# Fitting a helical minibinder to the toxin CcdB

A binder for this site on the toxin CcdB from *Novosphingopyxis* had to cover a surface of mixed chemistry. Hydrophobic side chains lay among serines, glutamines and an aspartate. Burying nonpolar surface is generally favorable, but polar groups that lose their water need new hydrogen-bond partners. The starting design was a three-helix minibinder of 94 residues. None of the binders here was made or assayed, and all structures and binding effects are predictions.

Target sequence: MAQYDLHRSDIDGTLLLNIQSDLMSHLVNRVVIPVQPPGLAPLPAQRLNPSFDILGEAQILVTQFLSTVPVEALGEVVANLAEHHFQISGAVDMLLQGV

Starting binder: SEEEEREVEEKIRGRRNFVEKARREIDDPEISESLLEIFIAALEMFIRDLDKVLERPDVSEETRREARKLRRTLKRGLGRAIERLEEKEEERRQ

In silico complex, binder last:
Amino acid sequence: MAQYDLHRSDIDGTLLLNIQSDLMSHLVNRVVIPVQPPGLAPLPAQRLNPSFDILGEAQILVTQFLSTVPVEALGEVVANLAEHHFQISGAVDMLLQGV
Amino acid sequence: SEEEEREVEEKIRGRRNFVEKARREIDDPEISESLLEIFIAALEMFIRDLDKVLERPDVSEETRREARKLRRTLKRGLGRAIERLEEKEEERRQ
């Protein structure tokens, strides 16, 4: 399980991006952000909700739904988004600075 | 480029503000373990971004100095957040 691995949730099939580094791998939880297709996601704010092409489909990082989940809730890795790390960290930055 | 450097400087400023606010929450005796985990993930993410900035040959010396200064501050915040999480875990065992 690596940082920026995109998991399909074993509970509800949603796509969850792991943003936790491998250095904290002993923890029982993971910090995750869901990605959702444009029709399902809330209307995106420019820097808060970047869009990525994942397996040929646009997906929106719904940064405001950042949460912790038990590691057992994370299923199959379907992609890794490390190439987008600056956009992802920028979105987290905006979330944590904003009100 | 100049545009890229301005983006880096903006991020440095924002992340300095973040860590100053986060330090107060990290030291709050009632902070949740979930919020500590979120701060740890964010601090690690920001430190890695700064490591990449410091590897670039094309950023100014002023930006490098500010990045190093911020990196040290983020590392201190990260260390404190990890300490706090360990303290919370120990409290649960008692």
């Amino acid at each position: 399980m690596a940082q920026y691995d995109l998991h399909r949730s074993d509970i509800d099939g949603t796509l969850l991006l792991n943003i936790q580094s491998d250095l904290m791998s002993h923890l029982v939880n993971r910090v995750v952000i869901p990605v959702q297709p444009p029709g399902l996601a809330p209307l995106p704010a420019q820097r808060l909700n970047p869009s990525f092409d994942i397996l040929g489909e646009a997906q929106i990082l719904v940064t405001q739904f950042l949460s912790t989940v038990p590691v057992e809730a994370l299923g199959e890795v379907v992609a890794n988004l490390a190439e987008h790390h600056f956009q992802i960290s920028g979105a987290v930055d905006m979330l944590l600075q904003g009100v | 480029s100049e545009e890229e450097e301005r983006e880096v400087e903006e991020k440095i400023r924002g992340r300095r503000n973040f860590v100053e606010k986060a330090r107060r929450e990290i030291d709050d005796p009632e902070i949740s373990e979930s919020l500590l985990e979120i701060f740890i993930a964010a601090l690690e993410m920001f430190i890695r971004d700064l490591d990449k900035v410091l590897e670039r040959p094309d950023v100014s010396e002023e930006t490098r100095r500010e990045a190093r200064k911020l990196r040290r501050t983020l590392k201190r915040g990260l260390g404190r957040a990890i300490e706090r999480l360990e303290e919370k875990e120990e409290e649960r065992r008692q």

Each mutant was built on, and compared with, the best design up to that point, called the parent sequence.

## R15I and M45L

Binder Arg15, on helix 1, formed a salt bridge with target Asp93 and a hydrogen bond to Ser89. Binder Met45, on helix 2, nestled among target Tyr4, Ile19, Ser89 and Val92. Following R15I and M45L, the complex showed greatly impaired predicted binding.

No reliable bound arrangement emerged. Isoleucine cannot reproduce arginine's polar bonds, and branched leucine may have fitted poorly where flexible methionine had been, but neither change could be singled out.

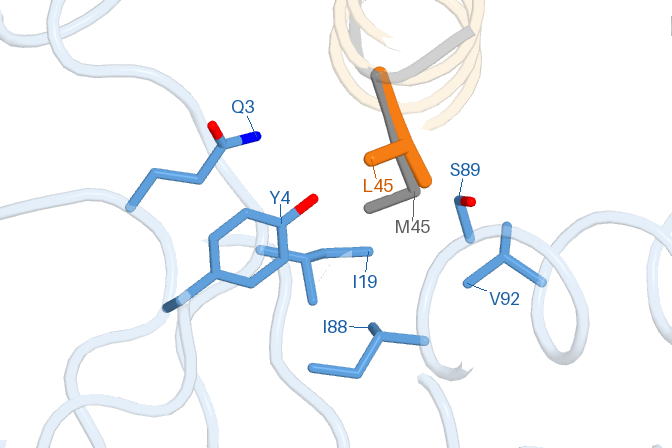
M45L overlaid on the earlier design's pose near target Tyr4, Ile19 and Val92, with the old side chain gray, the new one orange and target residues blue. In every panel, a dashed line is a polar contact in that particular model; some don't hold up in repeat predictions, and the text doesn't count them.

## R15N

This mutant replaced only binder Arg15, the partner of target Ser89 and Asp93. R15N probably made no real difference to predicted binding, and the starting design remained the parent sequence.

Asn15 reached Asp93 through a backbone hydrogen bond, while binder Lys11 picked up a hydrogen bond to Ser89. This rearrangement may have compensated for the missing salt bridge.

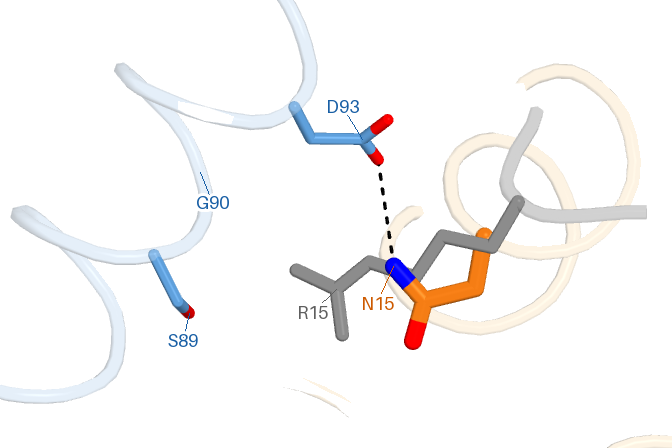
R15N beside target Ser89, Gly90 and Asp93.

## I40R and A41I

On binder helix 2, Ile40 rested against target Met24, and Ala41 against target Val31. Predicted binding by the I40R/A41I mutant trailed far behind that of the parent sequence.

The mutant could not be placed with confidence. Arginine may have brought an unpaired charge to a nonpolar contact, or isoleucine may have overfilled the space around alanine.

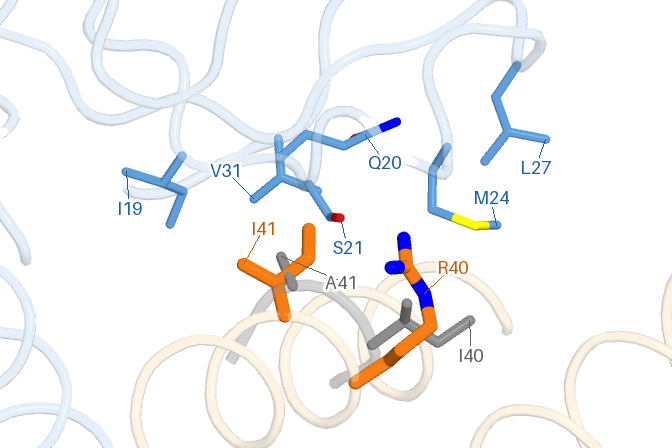
I40R and A41I with target Ile19, Met24, Leu27 and Val31.

## G14H and E37T

Binder Gly14 only grazed target Asp93 and Gln97, and binder Glu37 lay loosely beside target Leu27, Asn29, Val31 and Thr68. Introducing G14H and E37T decreased the binder's predicted affinity.

The bound geometry was uncertain, so contacts offered no explanation. Histidine might have been too bulky, or threonine, branched close to the backbone, might have weakened helix 2.

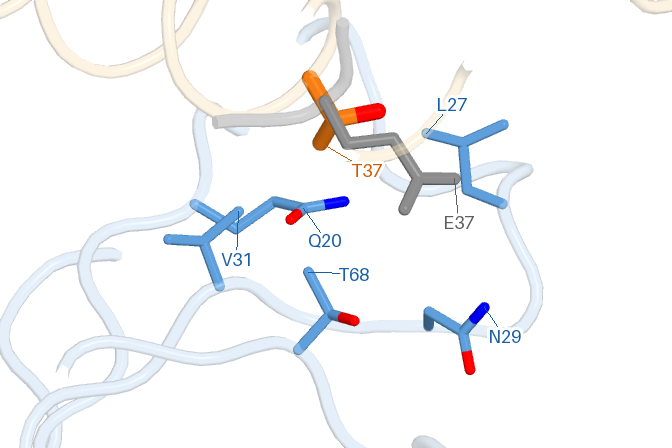
E37T near target Leu27, Asn29, Val31 and Thr68.

## K11T and I82K

Binder Lys11 brushed target Phe86, while Ile82, on binder helix 3, helped cover target Met24. After K11T and I82K, the modelled complex showed impaired binding.

No dependable pose was found. Placing a charged lysine against methionine was a plausible cost, although the threonine could also have contributed.

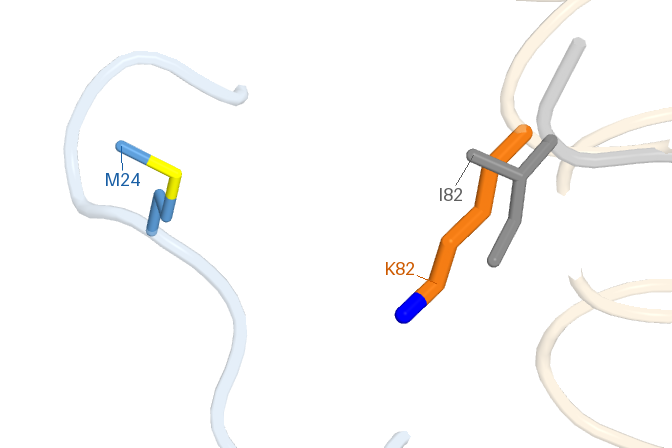
I82K next to target Met24.

## G14S and S34E

Binder Gly14 had no side chain to offer target Asp93 and Gln97, and binder Ser34 hydrogen-bonded to target Thr68. Together, G14S and S34E probably improved binding, as predicted, and this mutant became the parent sequence.

Ser14 hydrogen-bonded to Asp93 and Gln97, with a backbone bond to Gln97 as well. Glu34 leaned against Thr68 in place of the earlier hydrogen bond. A small hydroxyl satisfying nearby polar groups seemed the likeliest benefit, but neither change was tried alone.

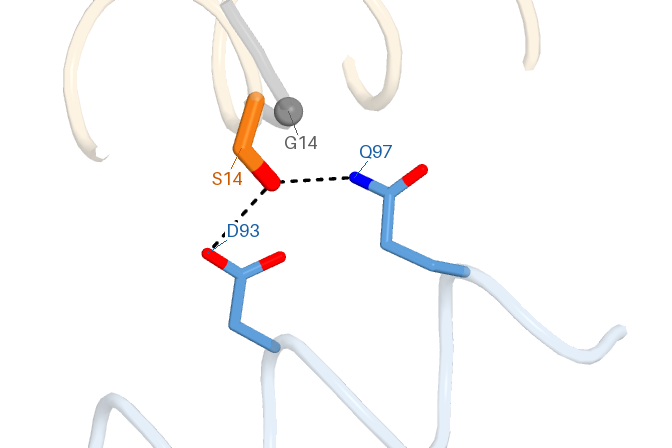
G14S with target Asp93 and Gln97.

## S14Y

Binder Ser14, now bonded to target Asp93 and Gln97, was exchanged for tyrosine. Computed binding by the S14Y mutant fell far short of that of the parent sequence.

Only the backbone bond to Gln97 survived at this position. Tyrosine also carries a hydroxyl, but its ring presumably held that group too far out to reach serine's partners.

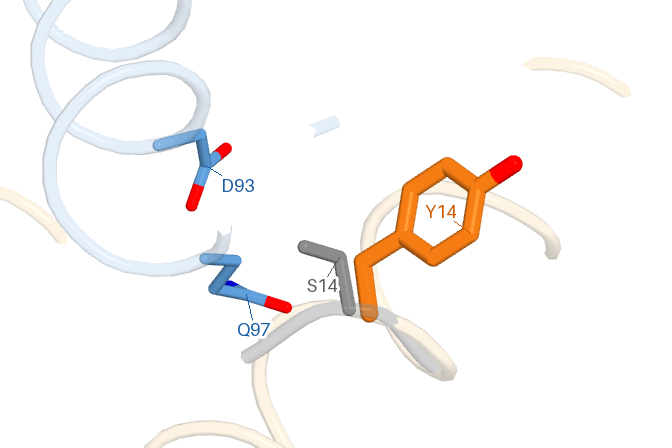
S14Y with target Asp93 and Gln97.

## R15W

Binder Arg15 still engaged target Ser89 and Asp93 in the parent sequence. Introducing R15W sharply decreased the expected affinity.

The prediction gave no trustworthy complex. Since neutral asparagine had been tolerated earlier, loss of charge alone was an unlikely cause, and the large, rigid indole was the stronger suspect.

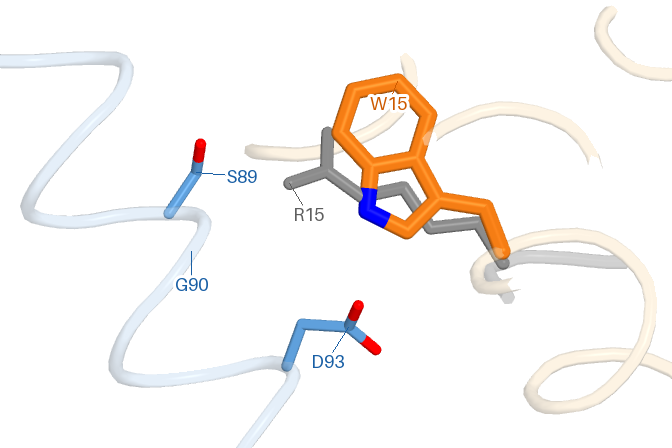
R15W beside target Ser89, Gly90 and Asp93.

## R15G and L85G

These changes removed the side chains of binder Arg15, which bonded to target Ser89 and Asp93, and binder Leu85, which met target Leu27 from helix 3. Following R15G and L85G, the complex showed severely impaired predicted binding.

The binder's position was left unresolved. Glycine gives up side-chain contacts and tends to loosen helices, which could have mattered at either site.

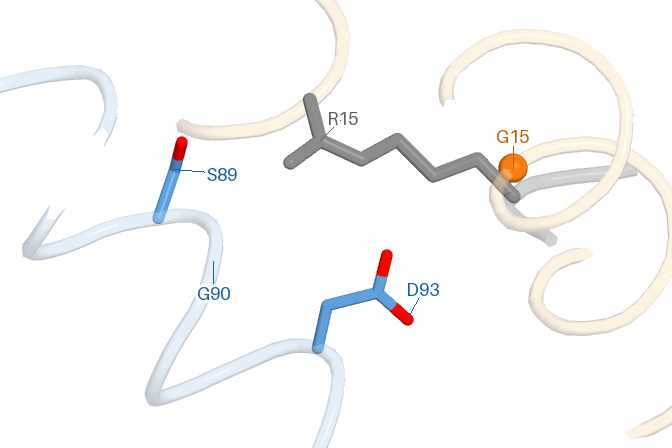
R15G overlaid on the earlier design's pose, with target Ser89, Gly90 and Asp93.

## R15H

Histidine was next to stand in for binder Arg15 opposite target Ser89 and Asp93. R15H probably left modelled binding about the same, and the parent sequence kept its arginine.

His15 lay against Asp93 and hydrogen-bonded to it. Binder Lys11 gained hydrogen bonds to target Ser89 and the Phe86 backbone, and binder Ile38 reached target Leu96. As with asparagine, a polar residue of moderate size apparently sufficed when a neighbor took over Ser89.

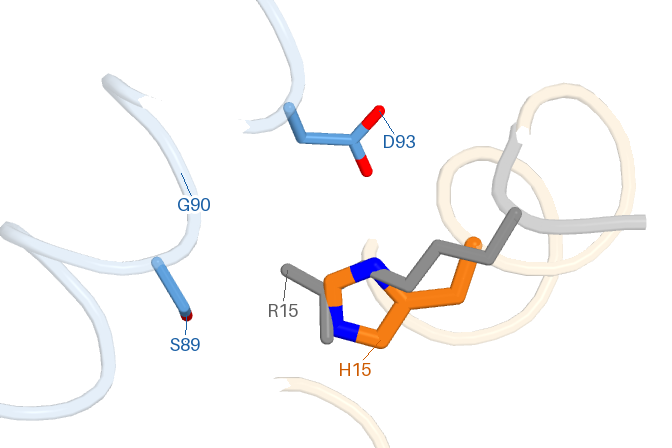
R15H beside target Ser89, Gly90 and Asp93.

## F18W and A41V

Binder Phe18 covered target Leu96, and binder Ala41 sat against target Ile19 and Val31. Predicted binding by the F18W/A41V mutant trailed that of the parent sequence.

Both larger residues kept those partners, and Val41 added target Gln20. Elsewhere, however, hydrogen bonds vanished from binder Ser14, Arg15 and Asp49 to target Asp93, Ser89 and His85, respectively. Extra bulk at one or both positions may have shifted the helices enough to break them.

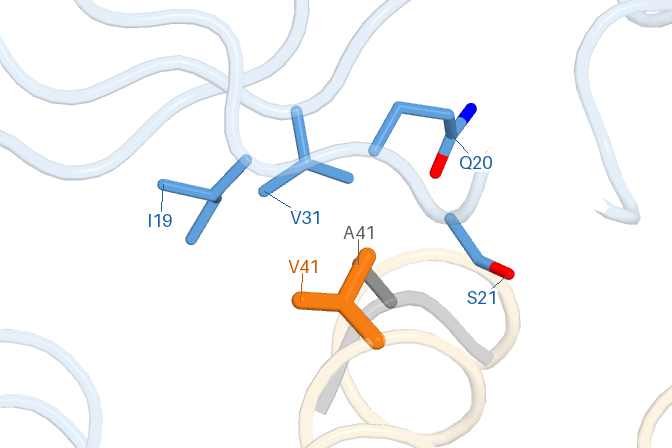
A41V among target Ile19, Gln20, Ser21 and Val31.

## I38W

Binder Ile38, on helix 2, fitted against target Val31 and Leu66. Putting I38W into the binder greatly decreased its computed affinity.

No convincing bound structure resulted. Tryptophan is also hydrophobic, so the trouble probably lay in its size and shape.

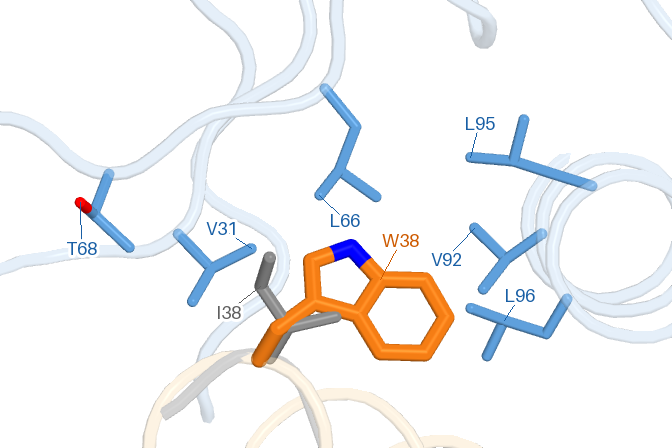
I38W overlaid on the earlier design's pose, with target Val31, Leu66, Val92 and Leu96.

## F46R and D49G

Binder Phe46 lay against target Asp93, while binder Asp49 hydrogen-bonded to target His85 and Ser89 and touched Phe86. With F46R and D49G, the modelled complex showed much poorer binding.

Arginine might in principle have paired with Asp93, but no reliable pose supported that. Losing the aromatic ring, losing the aspartate's bonds or placing glycine in helix 2 could each have been responsible.

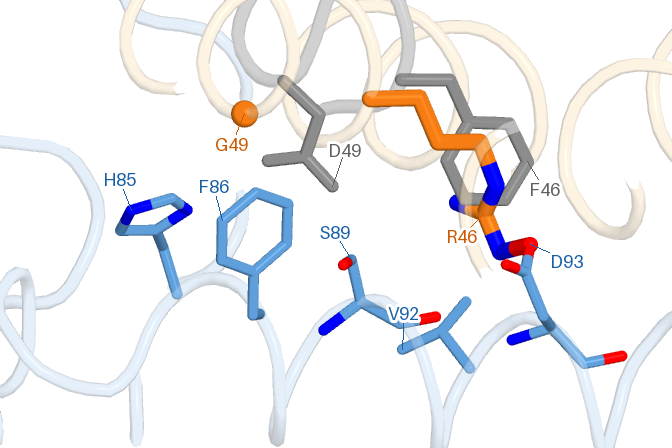
F46R and D49G with target His85, Phe86, Ser89 and Asp93.

## E44S and M45R

Binder Glu44 hydrogen-bonded to target Ser21, and binder Met45 occupied the space between target Tyr4, Ile19, Ser89 and Val92. E44S with M45R probably impaired binding severely, according to the prediction.

The mutant had no well-defined placement. A charge in methionine's largely nonpolar surroundings would likely be costly, though the shorter serine might also have failed to reach Ser21.

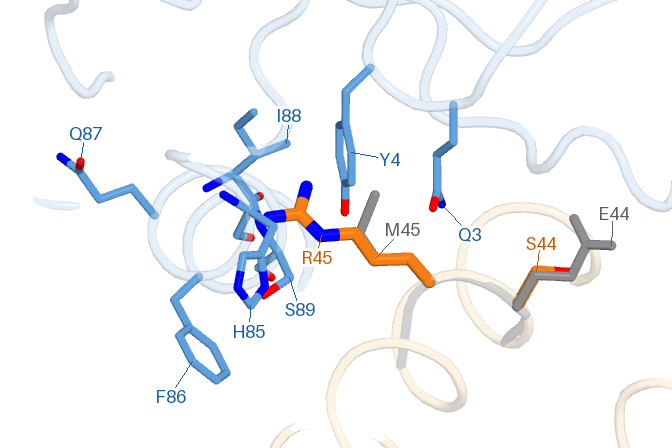
E44S and M45R overlaid on the earlier design's pose, with target Gln3, Tyr4, Ile88 and Ser89.

## K52L

In the parent sequence, binder Lys52 rested on target His85 from the far end of helix 2. Predicted binding by the K52L mutant surpassed that of the parent sequence, and the change was carried forward.

Leu52 contacted both His85 and Phe86 of the target, although binder Arg15 lost its hydrogen bond to Ser89. Leucine probably suited these rings by covering them without bringing along a charge that needed water.

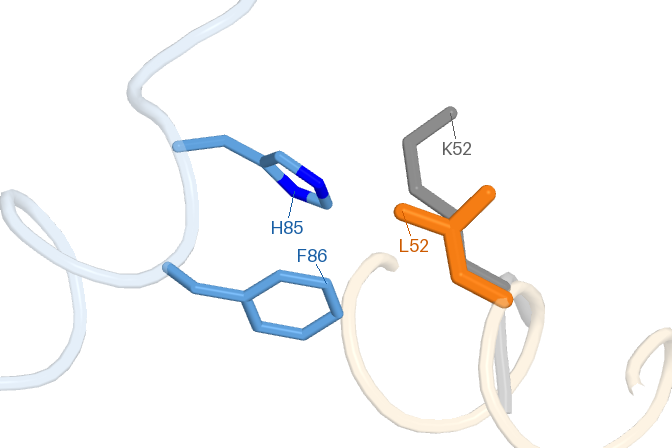
K52L against target His85 and Phe86.

## E37L and R56M

Binder Glu37 made only glancing contact with target Asn29, Val31 and Thr68, and Arg56, in a binder loop, had no lasting partner on the target. Introducing E37L and R56M increased the predicted affinity, and both were kept.

Leu37 settled against target Gln20, Asn29 and Val31, whereas Met56 made no consistent contact. Elsewhere, binder Glu10 formed a salt bridge with target Arg47, binder Lys11 met target Phe86, and binder Arg15 regained its bond to Ser89. The leucine's closer fit offered the most direct explanation, but an indirect effect of the loop change could not be excluded.

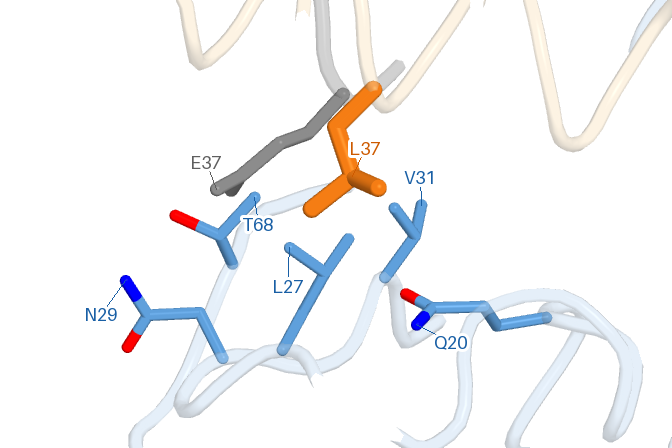
E37L near target Gln20, Asn29, Val31 and Thr68.

## The resulting design

The best design carried G14S, S34E, E37L, K52L and R56M. It was predicted to bind far better than the starting design, and its interface was modelled with confidence.

Final binder: SEEEEREVEEKIRSRRNFVEKARREIDDPEISEELLLIFIAALEMFIRDLDLVLEMPDVSEETRREARKLRRTLKRGLGRAIERLEEKEEERRQ

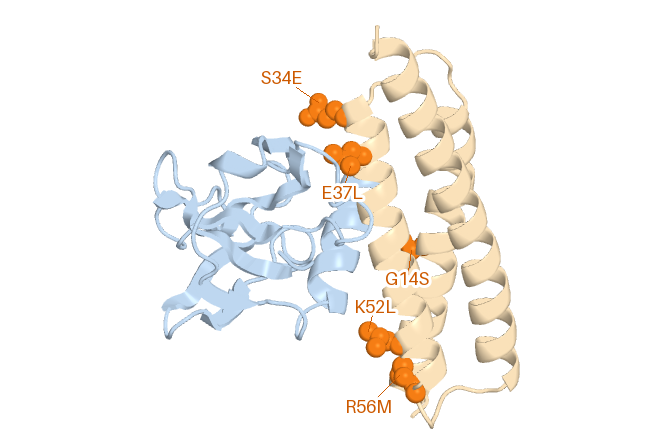
The whole final complex, with the target pale blue, the binder pale orange and side chains that differ from the start as orange spheres.

## What this target wants from a binder

The predictions favored a closely fitted hydrophobic face on binder helix 2. Leu37, Ile38 and small Ala41 gathered around target Val31, Met45 lay among target Tyr4, Ile19, Ile88 and Val92, and Leu52 covered target His85 and Phe86. Further nonpolar contacts joined binder Ile40 and Ile82 to target Met24, binder Leu85 to target Leu27, and binder Phe18 to target Leu96.

Around target Asp93, the favored binder residues were polar: a small serine at position 14, and arginine at position 15, where asparagine and histidine each did about as well. The best design also retained hydrogen bonds from binder Glu44, Arg48 and Asp49 to target Ser21, Gln3 and Ser89, respectively, though their individual worth was not established.

The clearest thing to avoid was a large aromatic residue in the tested form of tyrosine at binder position 14 or tryptophan at 15 or 38. With less certainty, because the changes came in pairs, the predictions also disfavored enlarging Ala41, putting glycine at helical contact positions, and placing positive charges at the hydrophobic positions 40, 45, 46 and 82.